An arginine on one helix of the target, a type III secretion system effector protein from Pseudomonadota, lent a positive charge to an otherwise largely nonpolar stretch of surface. Beside that helix ran the edge of a β-strand, and a 73-residue minibinder was modelled across both. All structures and changes in binding described here came from computation, not measurement.

Target sequence: MDVDMDACVVINLAQDGFDSIGTHGLSSCVCICAKGKNPRGHDILGLLHYPGIQDAQDALSEIRDDMREEGVRKPDIFLVGGMISNQDELGSFEIERDLLALGHDFNIVGAKLHPSMSDRNGEENAINLVMTADGIYYYKSW

Starting binder: NLSEITITTNKEDLSDEEKREMEELAKKFTRSLDGMTVSEVLIAIAGDDDLWDDLITLIKNFGVTIEIRPKRN

Modelled complex:
């Protein structure tokens, strides 16, 4: 299951016909990942590709509430992002700072914070992410 | 329950002095956060201007990736 920018998707690995959830093009955006089990023991995965337009609390509330709709009362949250951009407009540092401040309220149990990266042509490299029941995996585009 | 903080750099062109500066700052940063859970680390970084500035310096000046995860048994 691929998640577009500013989209929030939650899947049930036992019922929805997907074994993974992922997104593409993480350079300055943050990926908010969620994981938990419903009362039947099904693995529930969520992913929000967060560009920082909405408030950090609203973004974390959206994915938490979508996970709760699927029966996960207290999802584990993971943050992955090109947190630091050479262009820090739109509050990219402030947005990441706001997310970290909510670590307890939203049960954030992991973070991977990395610099933005340029390729040989001066373009930022995108990082792609896939989450399974077993973990979060990163790889470069192309 | 307690956190593990991993610091790696993507920047290959650091001088020997810059590497020492990075390593000293990384040690200071990780020592300041010792004995905390992941959520406590995140809140401490967000709530302390000195830790925040150290984080920004590590990532922006030294090209560091910082990973914060639960410590394994």
């Amino acid at each position: 299951m691929d998640v577009d920018m500013d989209a929030c998707v939650v899947i049930n690995l036992a019922q929805d016909g997907f074994d993974s959830i992922g997104t593409h093009g993480l350079s300055s955006c943050v990926c908010i990942c969620a994981k938990g089990k419903n009362p039947r023991g099904h693995d529930i995965l969520g992913l929000l590709h967060y560009p920082g337009i909405q408030d950090a609390q609203d973004a974390l509330s959206e994915i938490r509430d979508d996970m709760r709709e699927e029966g996960v009362r207290k999802p584990d949250i993971f943050l992955v992002g090109g947190m630091i951009s050479n262009q820090d407009e739109l509050g990219s540092f402030e947005i990441e700072r706001d997310l970290l401040a909510l670590g307890h309220d939203f049960n954030i149990v992991g973070a991977k914070l990395h610099p933005s990266m340029s390729d040989r042509n001066g373009e930022e490299n995108a990082i792609n992410l896939v989450m399974t029941a077993d973990g979060i995996y990163y790889y470069k585009s192309w | 329950n307690l956190s593990e903080i991993t610091i790696t750099t993507n920047k290959e062109d650091l001088s020997d002095e810059e590497k020492r500066e990075m390593e000293e700052l990384a040690k200071k940063f990780t020592r300041s956060l010792d004995g905390m859970t992941v959520s406590e680390v995140l809140i401490a970084i967000a709530g302390d201007d000195d830790l925040w500035d150290d984080l920004i310096t590590l990532i922006k000046n030294f090209g560091v990736t910082i990973e914060i995860r639960p410590k394994r048994n």

The binder's second helix lay against target Arg97, Leu100, Ala101 and His104. Its third helix covered target Phe93 and supplied Asp49 for a salt bridge to Arg97, while its second strand paired with target Ala111 and Leu113. Each design was made from, and compared with, the best so far, called the template. Residues numbered above 73 always belong to the target.

The V38N, D48Y variant was predicted to engage the target less strongly than the template did. Binder Val38 had rested on target Val109, and asparagine kept that contact while adding a hydrogen bond to its backbone. Tyr48, like the loop aspartate it replaced, only grazed target Arg97. Binder Ile45 lost target Leu100, which may have mattered, but neither edit could be blamed alone.

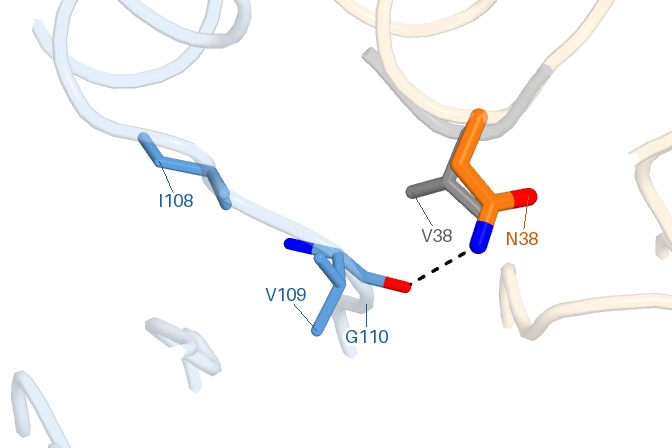
V38N near target Ile108, Val109 and Gly110, with the old side chain gray, the new one orange and target residues blue. Each close-up shows one of several predicted models, with close polar atoms joined by dashes; the description keeps to bonds found in a majority of the models.

With V38L and G63D in place, the binder was expected to bind about as well as the template. Leucine preserved the nonpolar contact with target Val109, and Asp63, in a binder loop, merely brushed target His114, Ser116 and Ser118. Gains and losses elsewhere may have cancelled.

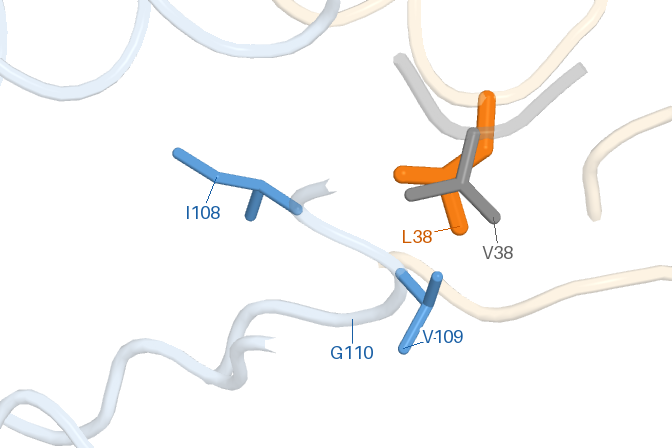
V38L beside target Ile108, Val109 and Gly110.

Predicted affinity for the V38F, W52A design went down. Trp52, on the binder's third helix, had spread across target Met83, Phe93, Glu96 and Arg97, whereas alanine reached only Phe93 and Arg97. Phe38 added contacts with target Ile108 and Gly110, and the binder shifted. Losing the broad indole ring was a likely cost, although the larger residue at 38 could also have displaced the binder.

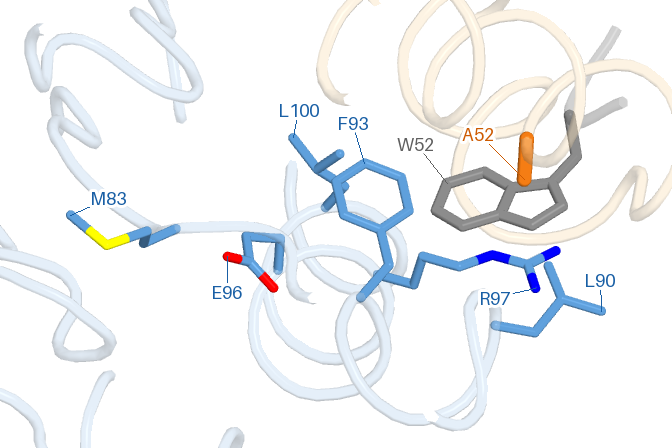
W52A with target residues including Met83, Phe93, Glu96 and Arg97.

The I45F, A46K variant bound less strongly than the template in the prediction. Both original residues, on the binder's second helix, had touched target Leu100, and neither replacement did. Lys46 kept the backbone hydrogen bond to target Arg97 but no longer nestled against it. Added bulk, or a positive charge near the arginine, could explain the decline.

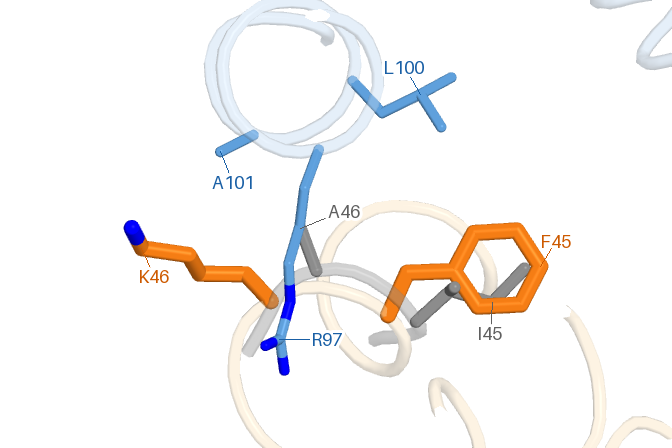
A46K and I45F near target Arg97, Leu100 and Ala101.

With I43N, T65D and R69I, modelled binding was about the same. Binder Asn43 exchanged contact with target His104 for a hydrogen bond to the backbone of Gly103. On the binder's strand, Asp65 kept target Lys112 but lost His114, and position 69 remained peripheral. These positions seemed to tolerate the exchanges, at least in combination.

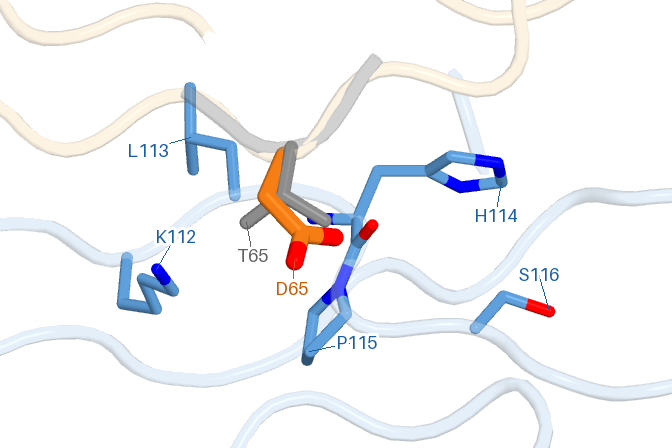
T65D alongside target Lys112 through Ser116.

Predicted affinity for the A46W design fell sharply. Binder Ala46 had sat among target Arg97, Leu100 and Ala101, and with tryptophan there the binder could not be placed reliably. As the only edit, it suggested that a space suited to a methyl group could not accept an indole ring.

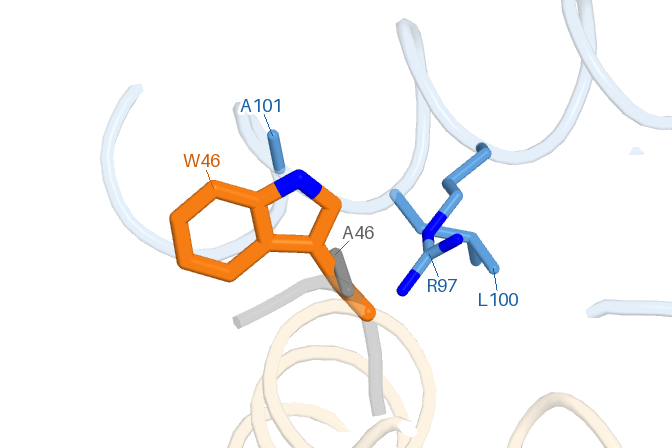
A46W with target Arg97, Leu100 and Ala101.

The V64F variant was computed to hold the target less tightly than the template did. Val64, in the loop before the binder's second strand, had skimmed target Leu113, His114 and Pro115, and phenylalanine gained no firmer hold. Binder Ile59 picked up target His114 while Trp52 lost Met83, but the contacts did not clearly explain the result.

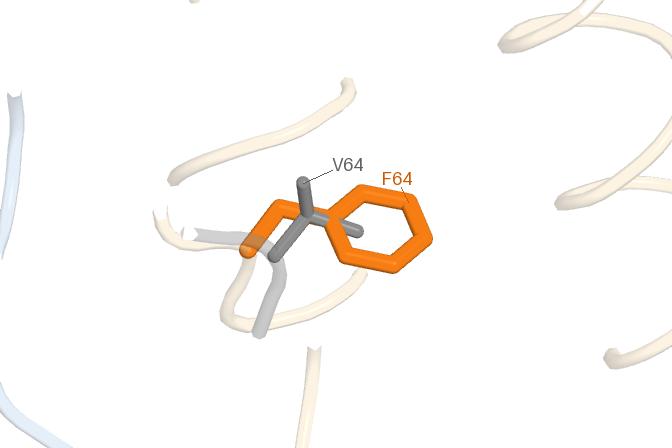
V64F, with no target residue close enough to be drawn.

With A46N in place, the binder was expected to bind far worse. Asparagine retained the backbone hydrogen bond to target Arg97 and the contact with Ala101, but lost alanine's packing against Arg97 and Leu100. Along the same binder helix, Ser39 and Ile43 left target His104, and Ile45 left Leu100. Even a modest polar side chain apparently kept the helix from seating closely.

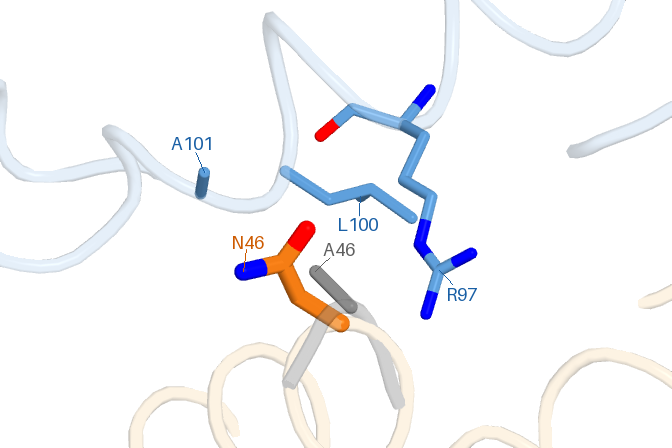
A46N beside target Arg97, Leu100 and Ala101.

Predicted affinity for the A46I, K60R, E67K design dropped steeply. No dependable arrangement of the complex emerged. Branched isoleucine probably crowded the space that binder Ala46 had filled, but Lys67 also put a like charge where glutamate had touched target Lys112. Their effects could not be separated from that of the edit to binder Lys60, which had scarcely reached target Phe93.

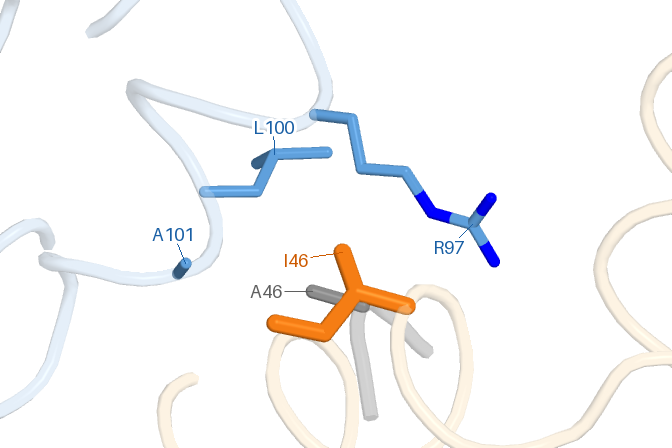
A46I with target Arg97, Leu100 and Ala101.

The I66R, R69E, P70D variant was predicted to engage the target far less strongly than the template did. Binder Ile66 had paired backbone to backbone with target Leu113, while Arg69 and Pro70 lay at the fringe near target Val109. After the edits, the binder's position was uncertain. A charged arginine facing nonpolar Leu113 was a plausible cause, though the two new acids may have contributed.

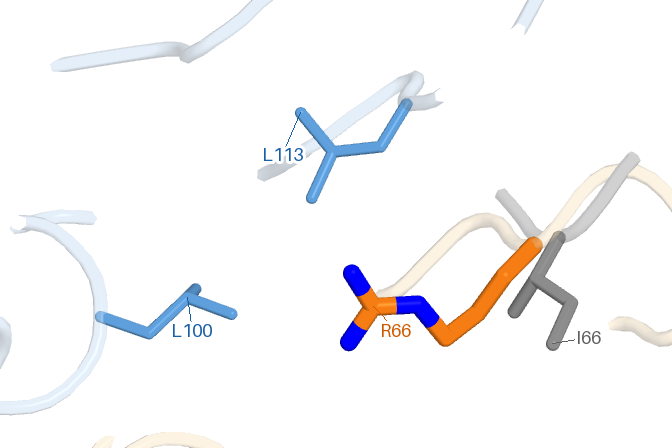
I66R near target Leu100 and Leu113.

With V64G and I66L in place, modelled binding improved. Binder Leu66 kept the backbone hydrogen bond with target Leu113 and now packed against it too. Binder Ile59 traded target Pro115 for Phe93 and His114, and Thr65 bonded to the His114 backbone. Leucine's different branching may have fitted better, or glycine may have relaxed the preceding loop. Both edits passed into the template.

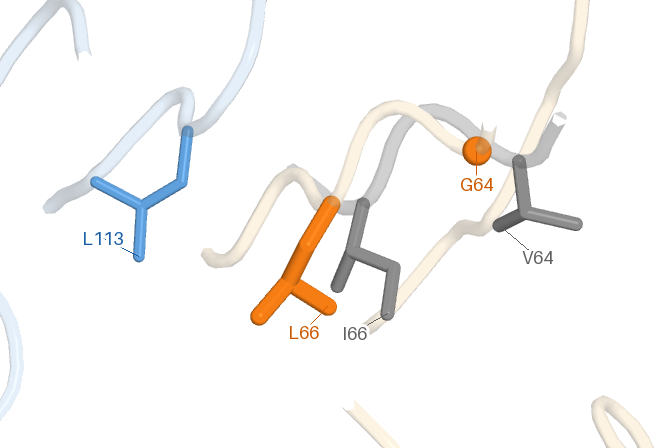
I66L and V64G with target Leu113.

Predicted affinity for the M22F, E23R, L42M design went up. On the binder's second helix, Met42 retained leucine's contacts with target Leu100 and Ile108 and extended to Gly110, as a longer, flexible side chain can. Positions 22 and 23, on the first helix, made no lasting target contact before or after. Methionine was thus the likeliest contributor, though not tested alone, and all three edits were carried forward.

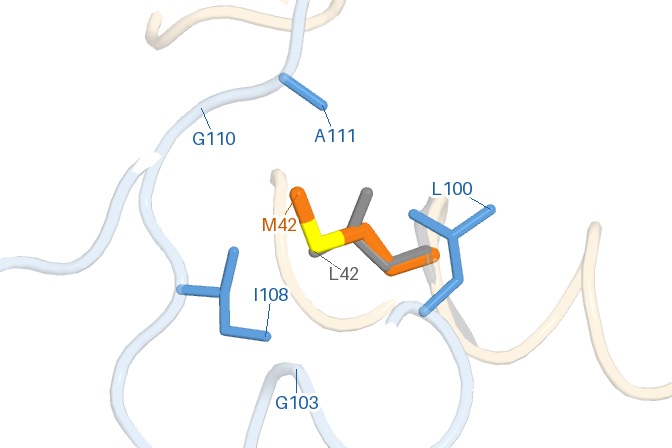
L42M among target residues including Leu100, Ile108 and Gly110.

The E24A variant was computed to bind about as strongly as the template did. Neither side chain at this position on the binder's first helix made a persistent contact with the target, and the edit was not kept.

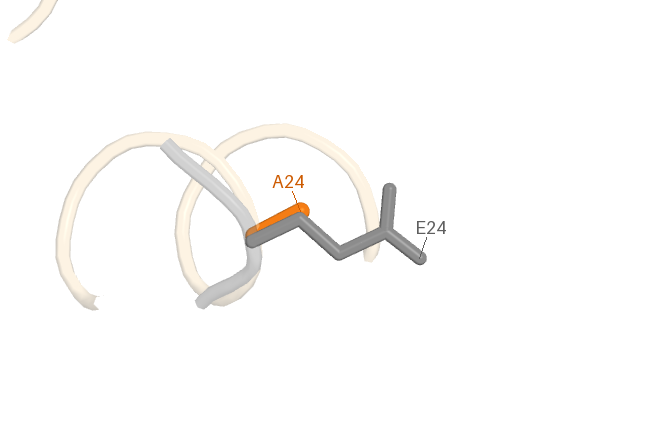
E24A, with no target residue near enough to be shown.

With I56V, expected binding was essentially unchanged. Valine, one carbon smaller, still met target Phe93 from the binder's third helix, so the extra carbon seemed dispensable. The template retained isoleucine.

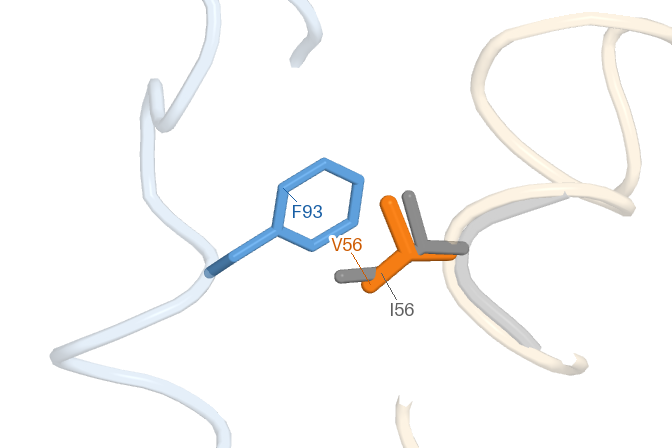
I56V beside target Phe93.

Predicted affinity for the E67W, I68A, R69F design fell a long way. Binder Trp67 still touched target Lys112 but could not form the salt bridge that Glu67 made in the template. Ala68 kept the backbone bond to target Ala111 with much less nonpolar bulk. Either loss may have outweighed the new contacts of Phe69 with target Gly110, Ala111 and Lys112.

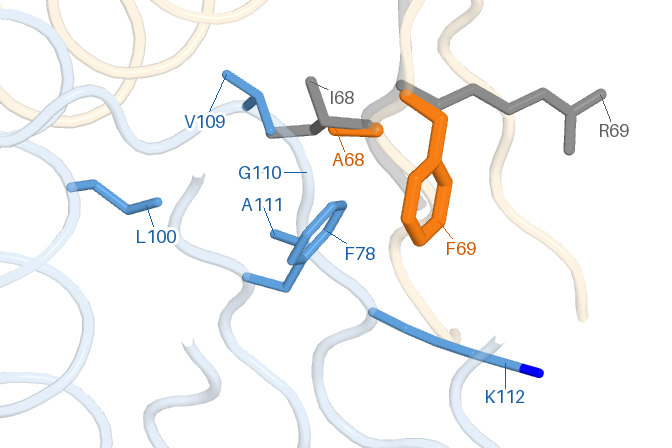
I68A and R69F near target residues including Gly110, Ala111 and Lys112.

The A46F variant engaged the target far less strongly than the template in the prediction. Phenylalanine kept the backbone bond to target Arg97 and the contact with Ala101 but lost Leu100, and binder Ser39 parted from target His104. Like the other replacements for Ala46, it appeared too large to let the helices lie together.

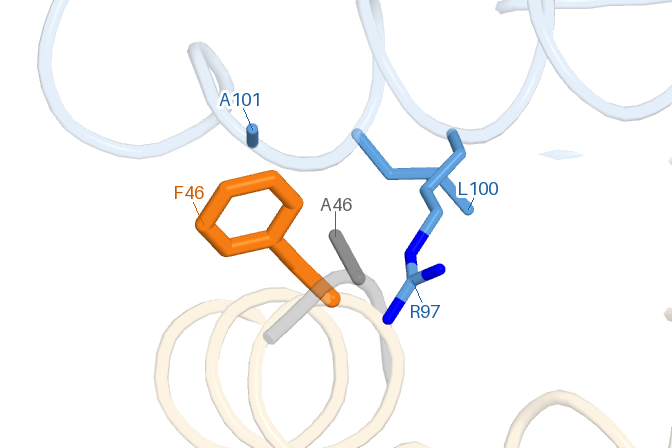
A46F with target Arg97, Leu100 and Ala101.

With S39V and I68E in place, the binder was expected to bind much worse. Glu68 lost the backbone pairing that Ile68 had made with target Ala111. The binder moved, so that position 39 left target His104 for Val109, Gly110 and Ala111, and Met42 lost Ile108 and Gly110. A charge at a nonpolar strand position may have undone the pairing, though Val39 could also have driven the move.

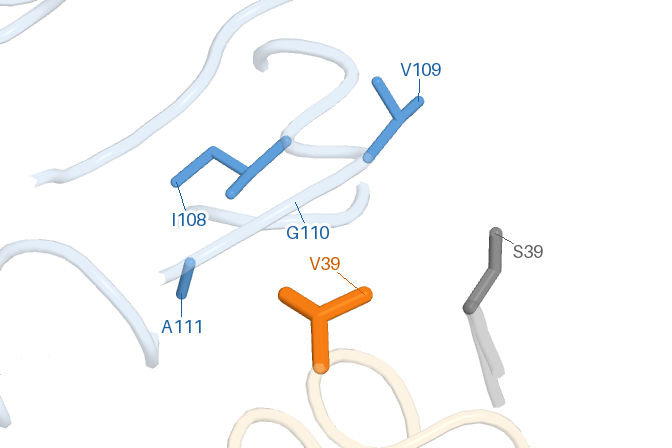
S39V near target Ile108 through Ala111, with the old binder laid onto the new pose.

Predicted affinity for the L55Y design rose. Leu55, on the binder's third helix, had made no consistent target contact. Tyrosine lay against target Phe93 and formed a hydrogen bond to Glu96, its ring and hydroxyl apparently suiting a spot where an aromatic and an acidic residue sat together. The edit was kept.

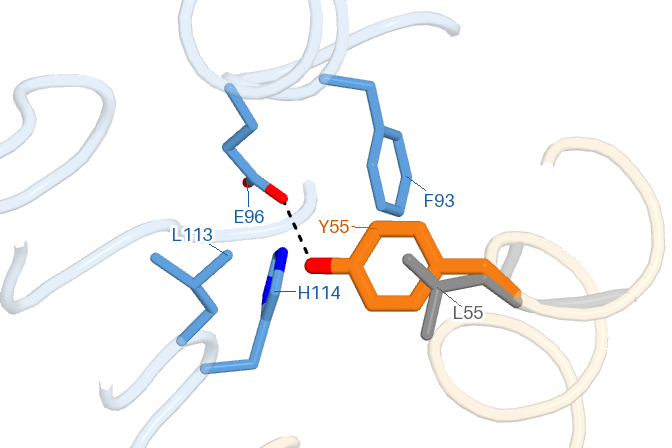
L55Y with target Phe93, Glu96, Leu113 and His114.

The best design overall therefore carried M22F, E23R, L42M, L55Y, V64G and I66L. It was predicted to bind far better than the starting binder, and its interface was modelled with confidence.

Final binder: NLSEITITTNKEDLSDEEKREFRELAKKFTRSLDGMTVSEVMIAIAGDDDLWDDYITLIKNFGGTLEIRPKRN

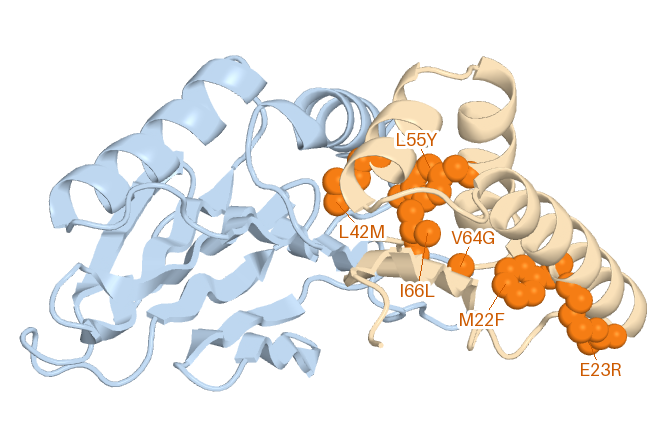
The whole final complex, with the target pale blue, the binder pale orange and side chains that differ from the start as orange spheres.

The predictions favored a binder whose second helix sat close to the target, with alanine at 46 against target Arg97, Leu100 and Ala101, a long nonpolar side chain such as methionine at 42, and an aliphatic residue at 38. On the third helix, the favored design kept Asp49 paired with target Arg97 and surrounded target Phe93 with Trp52, Tyr55 and aliphatic residues at 56 and 59, the tyrosine also bonding to target Glu96. Along the strand, it used nonpolar Leu66 and Ile68 for backbone pairing with target Leu113 and Ala111, and an acid at 67 opposite target Lys112. The predictions argued most clearly against anything larger than alanine at 46, and also against phenylalanine at 64. Less certainly, since those edits came in groups, they argued against trimming Trp52 or Ile68, removing the acid at 67, or placing a charge at 66 or 68.